Researcher: A loop proline sits at the centre of this site on a DUF433 domain-containing protein from Halobacteria, and the binder is an antibody Fv.

The target sequence: MFGNARILLNHLNNKYGIVMVRVVETEGVLGGKPRIKGTRVSAEQVYEMYRQKDMSPTEIAEILPSVDLEGVESAIMYEQSC

The starting design: VH: QVQLQESGAELVRPGASVKLSCKASGYDIDSLLMNWVKQRPGQGLEWIGNINLTNGKTNYNQKFKDKATLTVDKSSNTAYIQLSSPTSEDSAVYYCTRDNNYLDYWGQGTTLTVSA VL: DIQLTQSPALMSASPGEKVTMTCSASSSVFYVYWYQQKPRSSPKPWIYLTSNLVSGVPARFSGSGSGTSYSLTISSMEAEDAATYYCQQVSGYRWTFGGGTKLELK

In silico complex, binder last:
């Protein structure tokens, strides 16, 4: 069971590695919360917009235009993998 | 340490084209939209448009489409706004402000005065 | 384009008084943002995504609303809160601001 989860996580990291590189944690920025690199947009914020406001990734990018669609997708995938 | 340094106050004659600048510095600025906002004396904020500092793509408020031209010099991280055929209606403070979840940093503003 | 109408344009409040100002959108938006501006100063971000306080904003401020109707509330007026407040929205890569509500200390 644990080995299968590691194999899946490795495949997800490999497949989405470039995408997940867009999410960083920095002490002193948003209390260290995972965020989209270069912004003050937390991955949690994007996921709330996606799930609680039922916004598409495209709609989110249009409201957060300094974060491109790949950054939005990165944040969603990061939160889904937690 | 993020800073938006705008060019100094300008006094121009009507019709004399003018170009204002906004130099961005600090970490994590390579994927930023830079917005320009106009504020006439004693009046509210008007969004002029924005430019992507990485690729130079622009979005304009339709009201300003024939008045303002936004450009960027990527090598110096400097955004520009050029105002064509200025009139007294263009006398205002012009702010650059970056979009980062919200308009998080604002330049100090450049006062443009178009003399009579 | 979506138009934002702020009401009232001008108001005053005594220290300790509850203050509420409104921002109405011409069509539904997902979020509204608020900016504070004092004379001879650049605007400051104040509230984002309708209800989140920007870091350093006093807890007496709150934002609420949905659809076309949004508000900013100060639970107890302080002298330093005298300023002009602008609401703002973004949709389709276009920003619009409300006309502002000027709040004066009575």
């Amino acid at each position: 069971m644990f080995g299968n989860a590691r194999i899946l996580l490795n495949h997800l990291n490999n497949k989405y590695g470039i995408v997940m590189v867009r999410v960083v944690e920095t002490e002193g920025v948003l209390g260290g919360k995972p965020r989209i690199k270069g912004t003050r947009v937390s991955a949690e914020q994007v996921y709330e917009m996606y799930r609680q406001k039922d916004m598409s990734p495209t709609e989110i990018a249009e409201i957060l235009p300094s974060v491109d669609l790949e950054g939005v997708e990165s944040a969603i995938m990061y939160e889904q993998s937690c | 340490q993020v800073q938006l340094q705008e060019s100094g106050a300008e006094l121009v004659r009507p019709g004399a084209s003018v170009k204002l600048s906004c130099k961005a510095s600090g970490y994590d600025i390579d994927s930023l939209l830079m917005n320009w906002v106009k504020q006439r004396p004693g009046q509210g904020l008007e969004w002029i448009g924005n430019i992507n500092l990485t690729n130079g793509k622009t979005n304009y408020n339709q009201k300003f489409k024939d008045k303002a031209t936004l450009t960027v010099d990527k090598s110096s991280n400097t955004a520009y706004i050029q105002l064509s055929s200025p009139t007294s209606e263009d006398s205002a403070v012009y702010y650059c402000t970056r979009d980062n979840n919200y308009l998080d940093y604002w330049g100090q503003g450049t006062t443009l005065t178009v003399s009579a | 384009d979506i138009q934002l109408t702020q009401s009232p344009a001008l108001m005053s409040a005594s220290p300790g008084e509850k203050v509420t100002m409104t921002c109405s959108a011409s069509s539904s938006v997902f979020y509204v943002y608020w900016y504070q501006q004092k004379p001879r100063s650049s605007p400051k971000p104040w509230i984002y995504l309708t209800s989140n306080l920007v870091s350093g904003v006093p807890a007496r401020f709150s934002g609420s609303g949905s659809g076309t109707s949004y508000s900013l509330t100060i639970s107890s007026m302080e002298a330093e809160d005298a300023a002009t407040y602008y609401c703002q929205q973004v949709s389709g890569y276009r920003w619009t601001f409300g006309g502002g509500t000027k709040l004066e200390l009575k």

How do they meet?

Modeller: That proline, Pro65, rests against heavy Leu33, light Tyr93 and light Trp95. Antibody residues carry the label heavy or light, unlabelled ones are the target's, and numbering is sequential along each chain. All structures and binding effects here come from computation rather than measurement. Each candidate is compared with the template, the best design so far.

Researcher: What does heavy D28R do in CDR-H1?

Modeller: Heavy Asp28 only grazes Arg35 and Gly38. The replacement is predicted to be deleterious. No reliable complex emerges, perhaps because it puts a positive charge near Arg35.

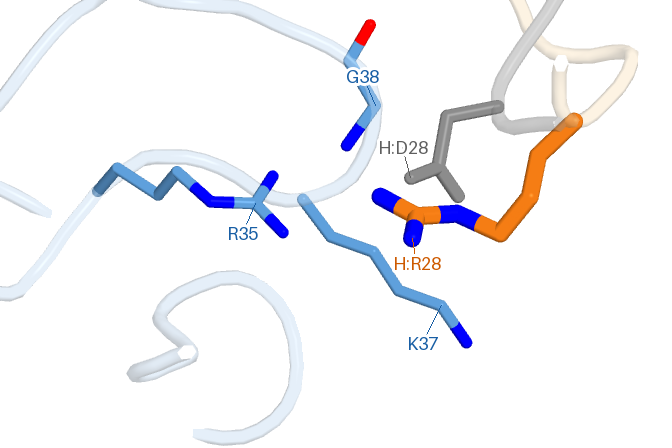
Heavy D28R is overlaid on the template's pose, with the old side chain gray, the new one orange, and target Arg35, Lys37 and Gly38 blue. The close-ups each come from a single predicted structure, whose polar contacts are dashed; some don't hold up in repeat predictions, and the text doesn't count them.

Researcher: And light Y31F, in CDR-L1?

Modeller: Light Tyr31 lies against Met49, Lys53 and Ile63. Removing its hydroxyl is predicted to be deleterious, and the docking becomes uncertain. The ring alone seems insufficient, possibly because a polar tip suits the surroundings of Lys53.

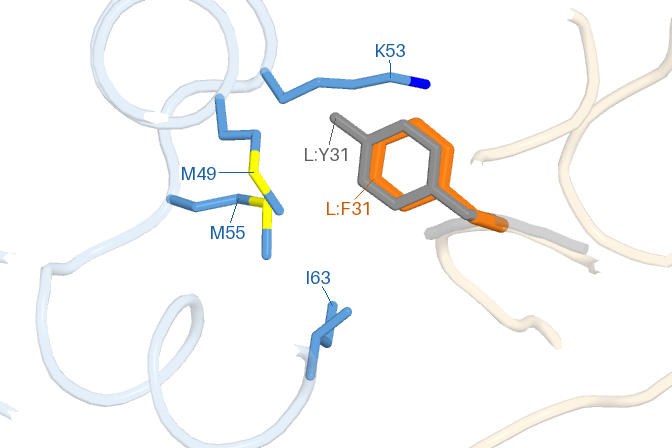
Light Y31F is overlaid on the template's pose beside target Met49, Lys53, Met55 and Ile63.

Researcher: What about light G92I, in CDR-L3?

Modeller: Light Gly92 just brushes Glu62. Isoleucine is predicted to be deleterious, leaving no dependable binding geometry. A greasy, beta-branched side chain may fit poorly in this loop beside an acid.

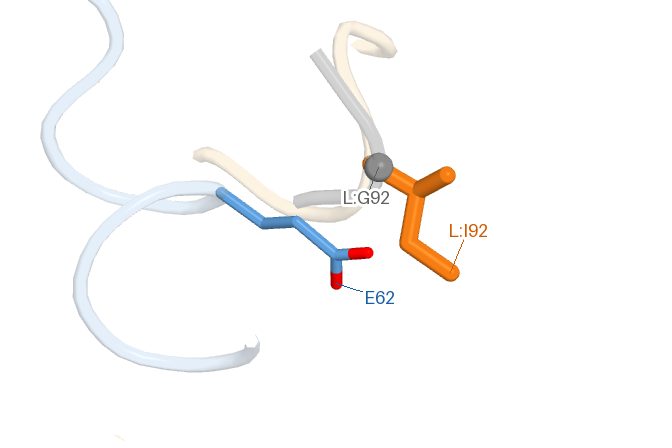
Light G92I is shown with target Glu62.

Researcher: How does heavy N100V fare in CDR-H3?

Modeller: Heavy Asn100 sits against Thr39 and Arg40 and hydrogen-bonds to the Arg40 backbone. This candidate is predicted to be strongly deleterious. The antibody finds no settled position, plausibly because valine's side chain cannot make that bond.

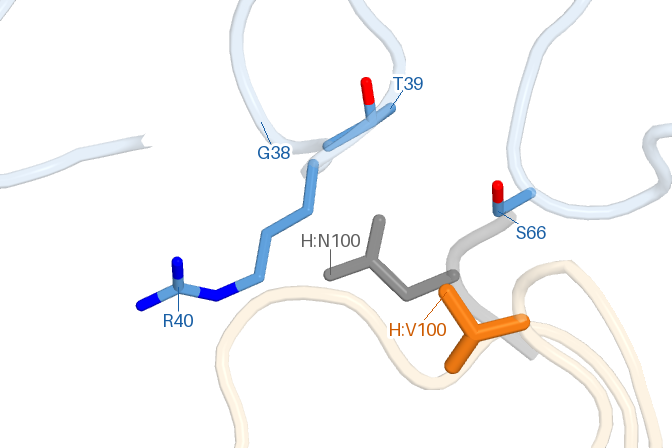
Heavy N100V is shown with target Gly38, Thr39, Arg40 and Ser66.

Researcher: What happens with light Y93R, in CDR-L3?

Modeller: Light Tyr93 leans on Glu62 and Pro65. Arginine is predicted to be beneficial and enters the template. It keeps those contacts and hydrogen-bonds to the backbones of Ala61, Pro65 and Val67, while its own backbone bonds to that of Glu62. The light Phe30 backbone also gains a bond to Lys53. Arginine's long reach and donor groups probably suit carbonyls left exposed where the target's helix ends.

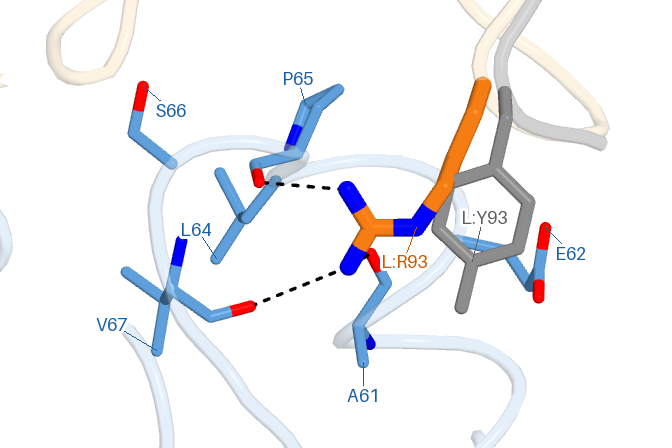
Light Y93R is shown with target Ala61, Glu62, Pro65 and Val67.

Researcher: And light G92R, next door?

Modeller: Light Gly92 still has only marginal contact with Glu62. The predicted effect is neutral, so the template keeps glycine. Arginine hardly engages Glu62 despite their opposite charges, and a salt bridge appearing between heavy Asp30 and Arg35 brings no net advantage.

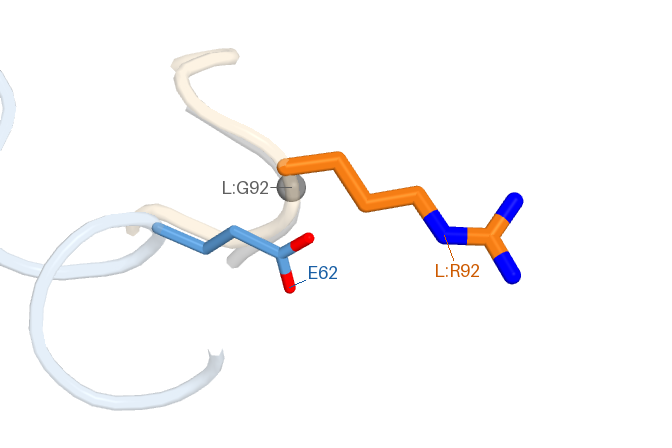
Light G92R is shown with target Glu62.

Researcher: What about light L49Q, in CDR-L2?

Modeller: Light Leu49 rests on Gln45, in a target helix. Glutamine is predicted to be strongly deleterious, with no trustworthy arrangement of the complex. This spot may need leucine's nonpolar surface more than another hydrogen-bonding group.

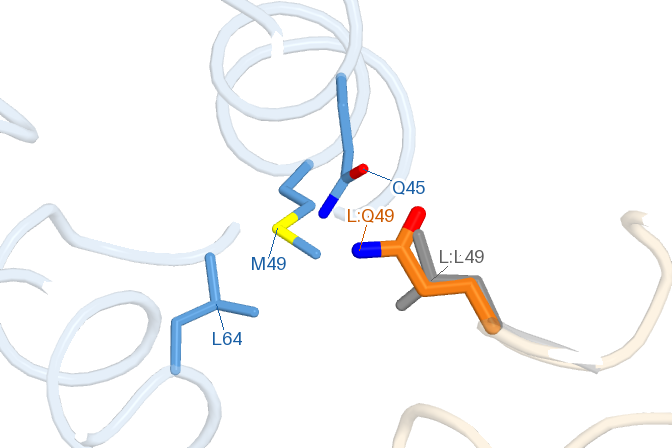
Light L49Q is overlaid on the template's pose beside target Gln45, Met49 and Leu64.

Researcher: And light Y48N, in the framework?

Modeller: Light Tyr48 scarcely reaches Gln45. The prediction is strongly deleterious, and the binding mode is unresolved. So faint a contact does not explain this, though the ring might support the neighbouring loops.

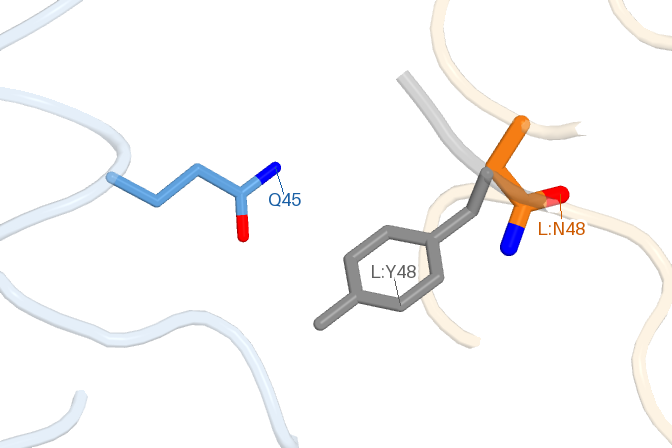
Light Y48N is shown with target Gln45.

Researcher: What does heavy N100H do?

Modeller: It replaces the asparagine that touches Thr39 and Arg40 and bonds to the latter's backbone. Histidine is predicted to be deleterious and yields no convincing placement. Although it can hydrogen-bond, its ring may be too bulky or point its polar atoms unsuitably.

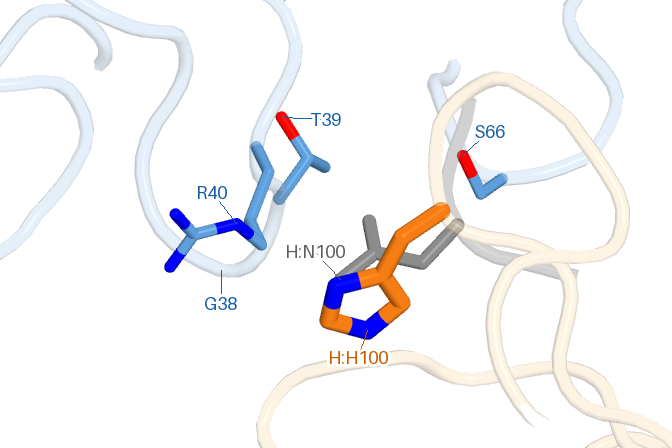
Heavy N100H is shown with target Gly38, Thr39, Arg40 and Ser66.

Researcher: How about heavy D99N, also in CDR-H3?

Modeller: Heavy Asp99 hydrogen-bonds to both the backbone and side chain of Ser66. Swapping acid for amide is predicted to be deleterious. Asparagine loses those bonds and lies against Pro65 instead. Heavy Asn100 also loses contact with Thr39, light Val90 with Pro65, and light Arg93 its bond to Ala61. Ser66 likely favors a carboxylate, whose oxygens can both accept hydrogen bonds.

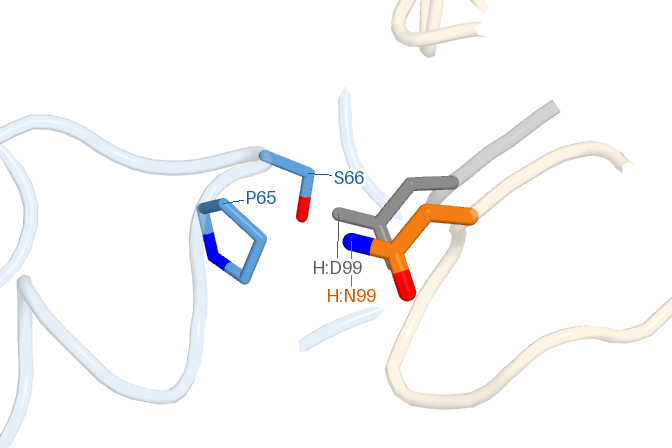
Heavy D99N is shown with target Pro65 and Ser66.

Researcher: What happens with light G92N?

Modeller: The template's glycine only skims Glu62. Asparagine is predicted to be beneficial and is carried forward with light Y93R. It touches Glu62 just as faintly, so the contacts do not explain the gain. Loop shape might: asparagine readily adopts backbone angles typical of glycine, which arginine tolerates and isoleucine resists.

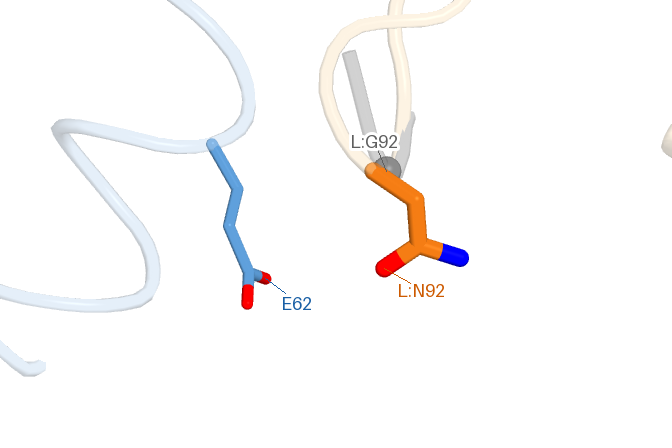
Light G92N is shown with target Glu62.

Researcher: And heavy N100D?

Modeller: Heavy Asn100 still lies along Thr39 and Arg40, bonded to the Arg40 backbone. This replacement is predicted to be beneficial and joins the template. Aspartate preserves those contacts. The backbones of heavy Leu33 and heavy Asp99 gain hydrogen bonds to Ser66, while a backbone bond between heavy Ser31 and Gly38 disappears. Unlike valine or histidine, aspartate keeps asparagine's shape, and its charge may complement Arg40, although no salt bridge appears.

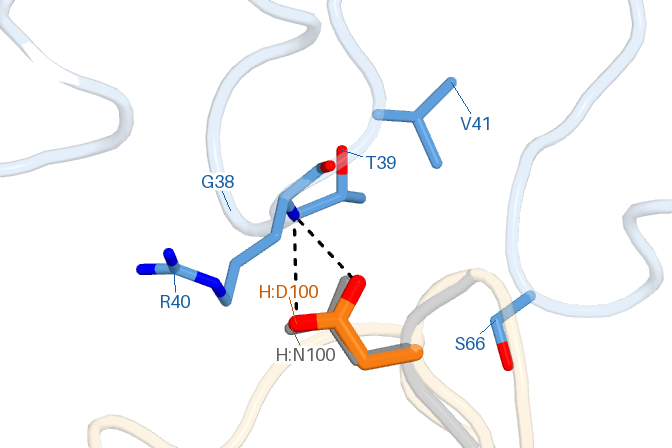
Heavy N100D is shown with target Gly38, Thr39, Arg40, Val41 and Ser66.

Researcher: What about heavy N101T, in the same loop?

Modeller: Heavy Asn101 contacts Val41 and hydrogen-bonds to Gln45. A strongly deleterious effect is predicted, and the complex is no longer well defined. Threonine, shorter and branched, may fail to reach Gln45.

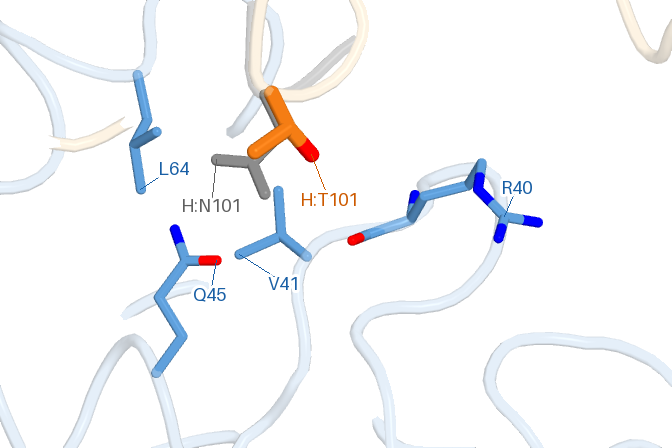
Heavy N101T is overlaid on the template's pose beside target Arg40, Val41, Gln45 and Leu64.

Researcher: How does heavy S31D fare in CDR-H1?

Modeller: Heavy Ser31 makes glancing contact with Ser66. Aspartate here is predicted to be strongly deleterious. It finds no consistent partner on the target, and the bond from the heavy Leu33 backbone to Ser66 is lost. An unpaired charge may disturb the network around that serine.

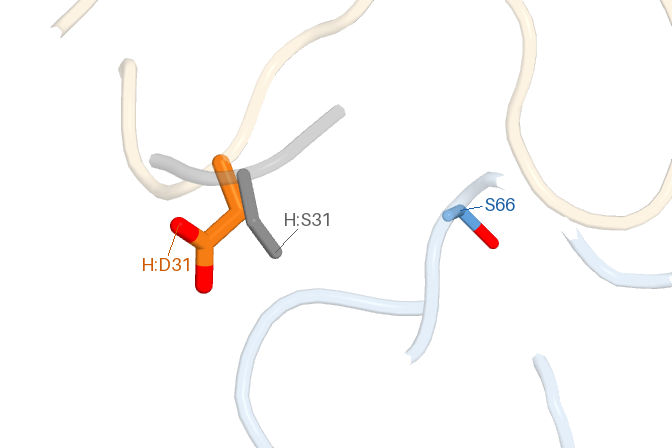
Heavy S31D is shown with target Ser66.

Researcher: And light Y31S?

Modeller: Light Tyr31 covers Met49, Lys53 and Ile63. Shrinking it to serine is predicted to be strongly deleterious, and no credible docking remains. Serine offers a hydroxyl without the ring and phenylalanine the reverse, so both features probably matter.

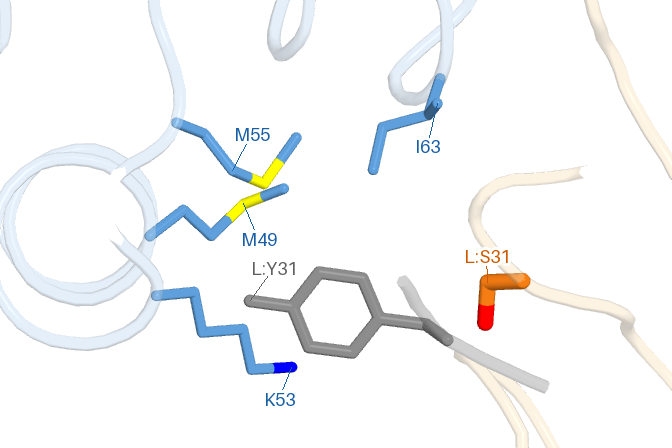
Light Y31S is shown with target Met49, Lys53, Met55 and Ile63.

Researcher: Which design comes out best?

Modeller: The one carrying heavy N100D + light G92N + light Y93R. Together these replacements are predicted to be strongly beneficial relative to the start, and the interface is modelled with confidence.

Its sequence: VH: QVQLQESGAELVRPGASVKLSCKASGYDIDSLLMNWVKQRPGQGLEWIGNINLTNGKTNYNQKFKDKATLTVDKSSNTAYIQLSSPTSEDSAVYYCTRDDNYLDYWGQGTTLTVSA VL: DIQLTQSPALMSASPGEKVTMTCSASSSVFYVYWYQQKPRSSPKPWIYLTSNLVSGVPARFSGSGSGTSYSLTISSMEAEDAATYYCQQVSNRRWTFGGGTKLELK

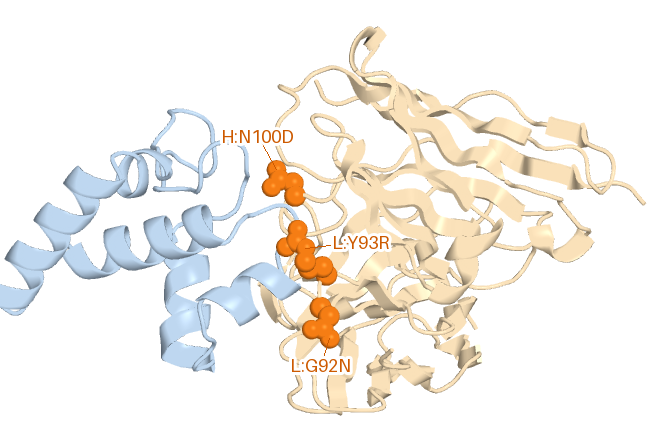
The final complex shows the target in pale blue and the antibody in pale orange, with side chains that differ from the start as orange spheres.

Researcher: What does this target want from a binder?

Modeller: The predictions favor polar side chains matched to its exposed backbone: arginine at light 93 for the Ala61 and Pro65 carbonyls, aspartate at heavy 99 for Ser66, and aspartate at heavy 100 for Arg40. Around Gln45 they favor asparagine at heavy 101 and leucine at light 49, while the patch of Met49, Lys53 and Ile63 prefers a complete tyrosine at light 31. Heavy Leu33, light Val90 and light Trp95 surround Pro65, and light Phe30 meets Met55 and Glu59, though no candidate tests those positions.

At the margins, the predictions favor asparagine at light 92 and keeping light Tyr48, so sparse contact does not make a position free to change. They argue against arginine at heavy 28, aspartate at heavy 31, histidine at heavy 100, removing the charge of heavy Asp99, and the beta-branched replacements at light 92, heavy 100 and heavy 101.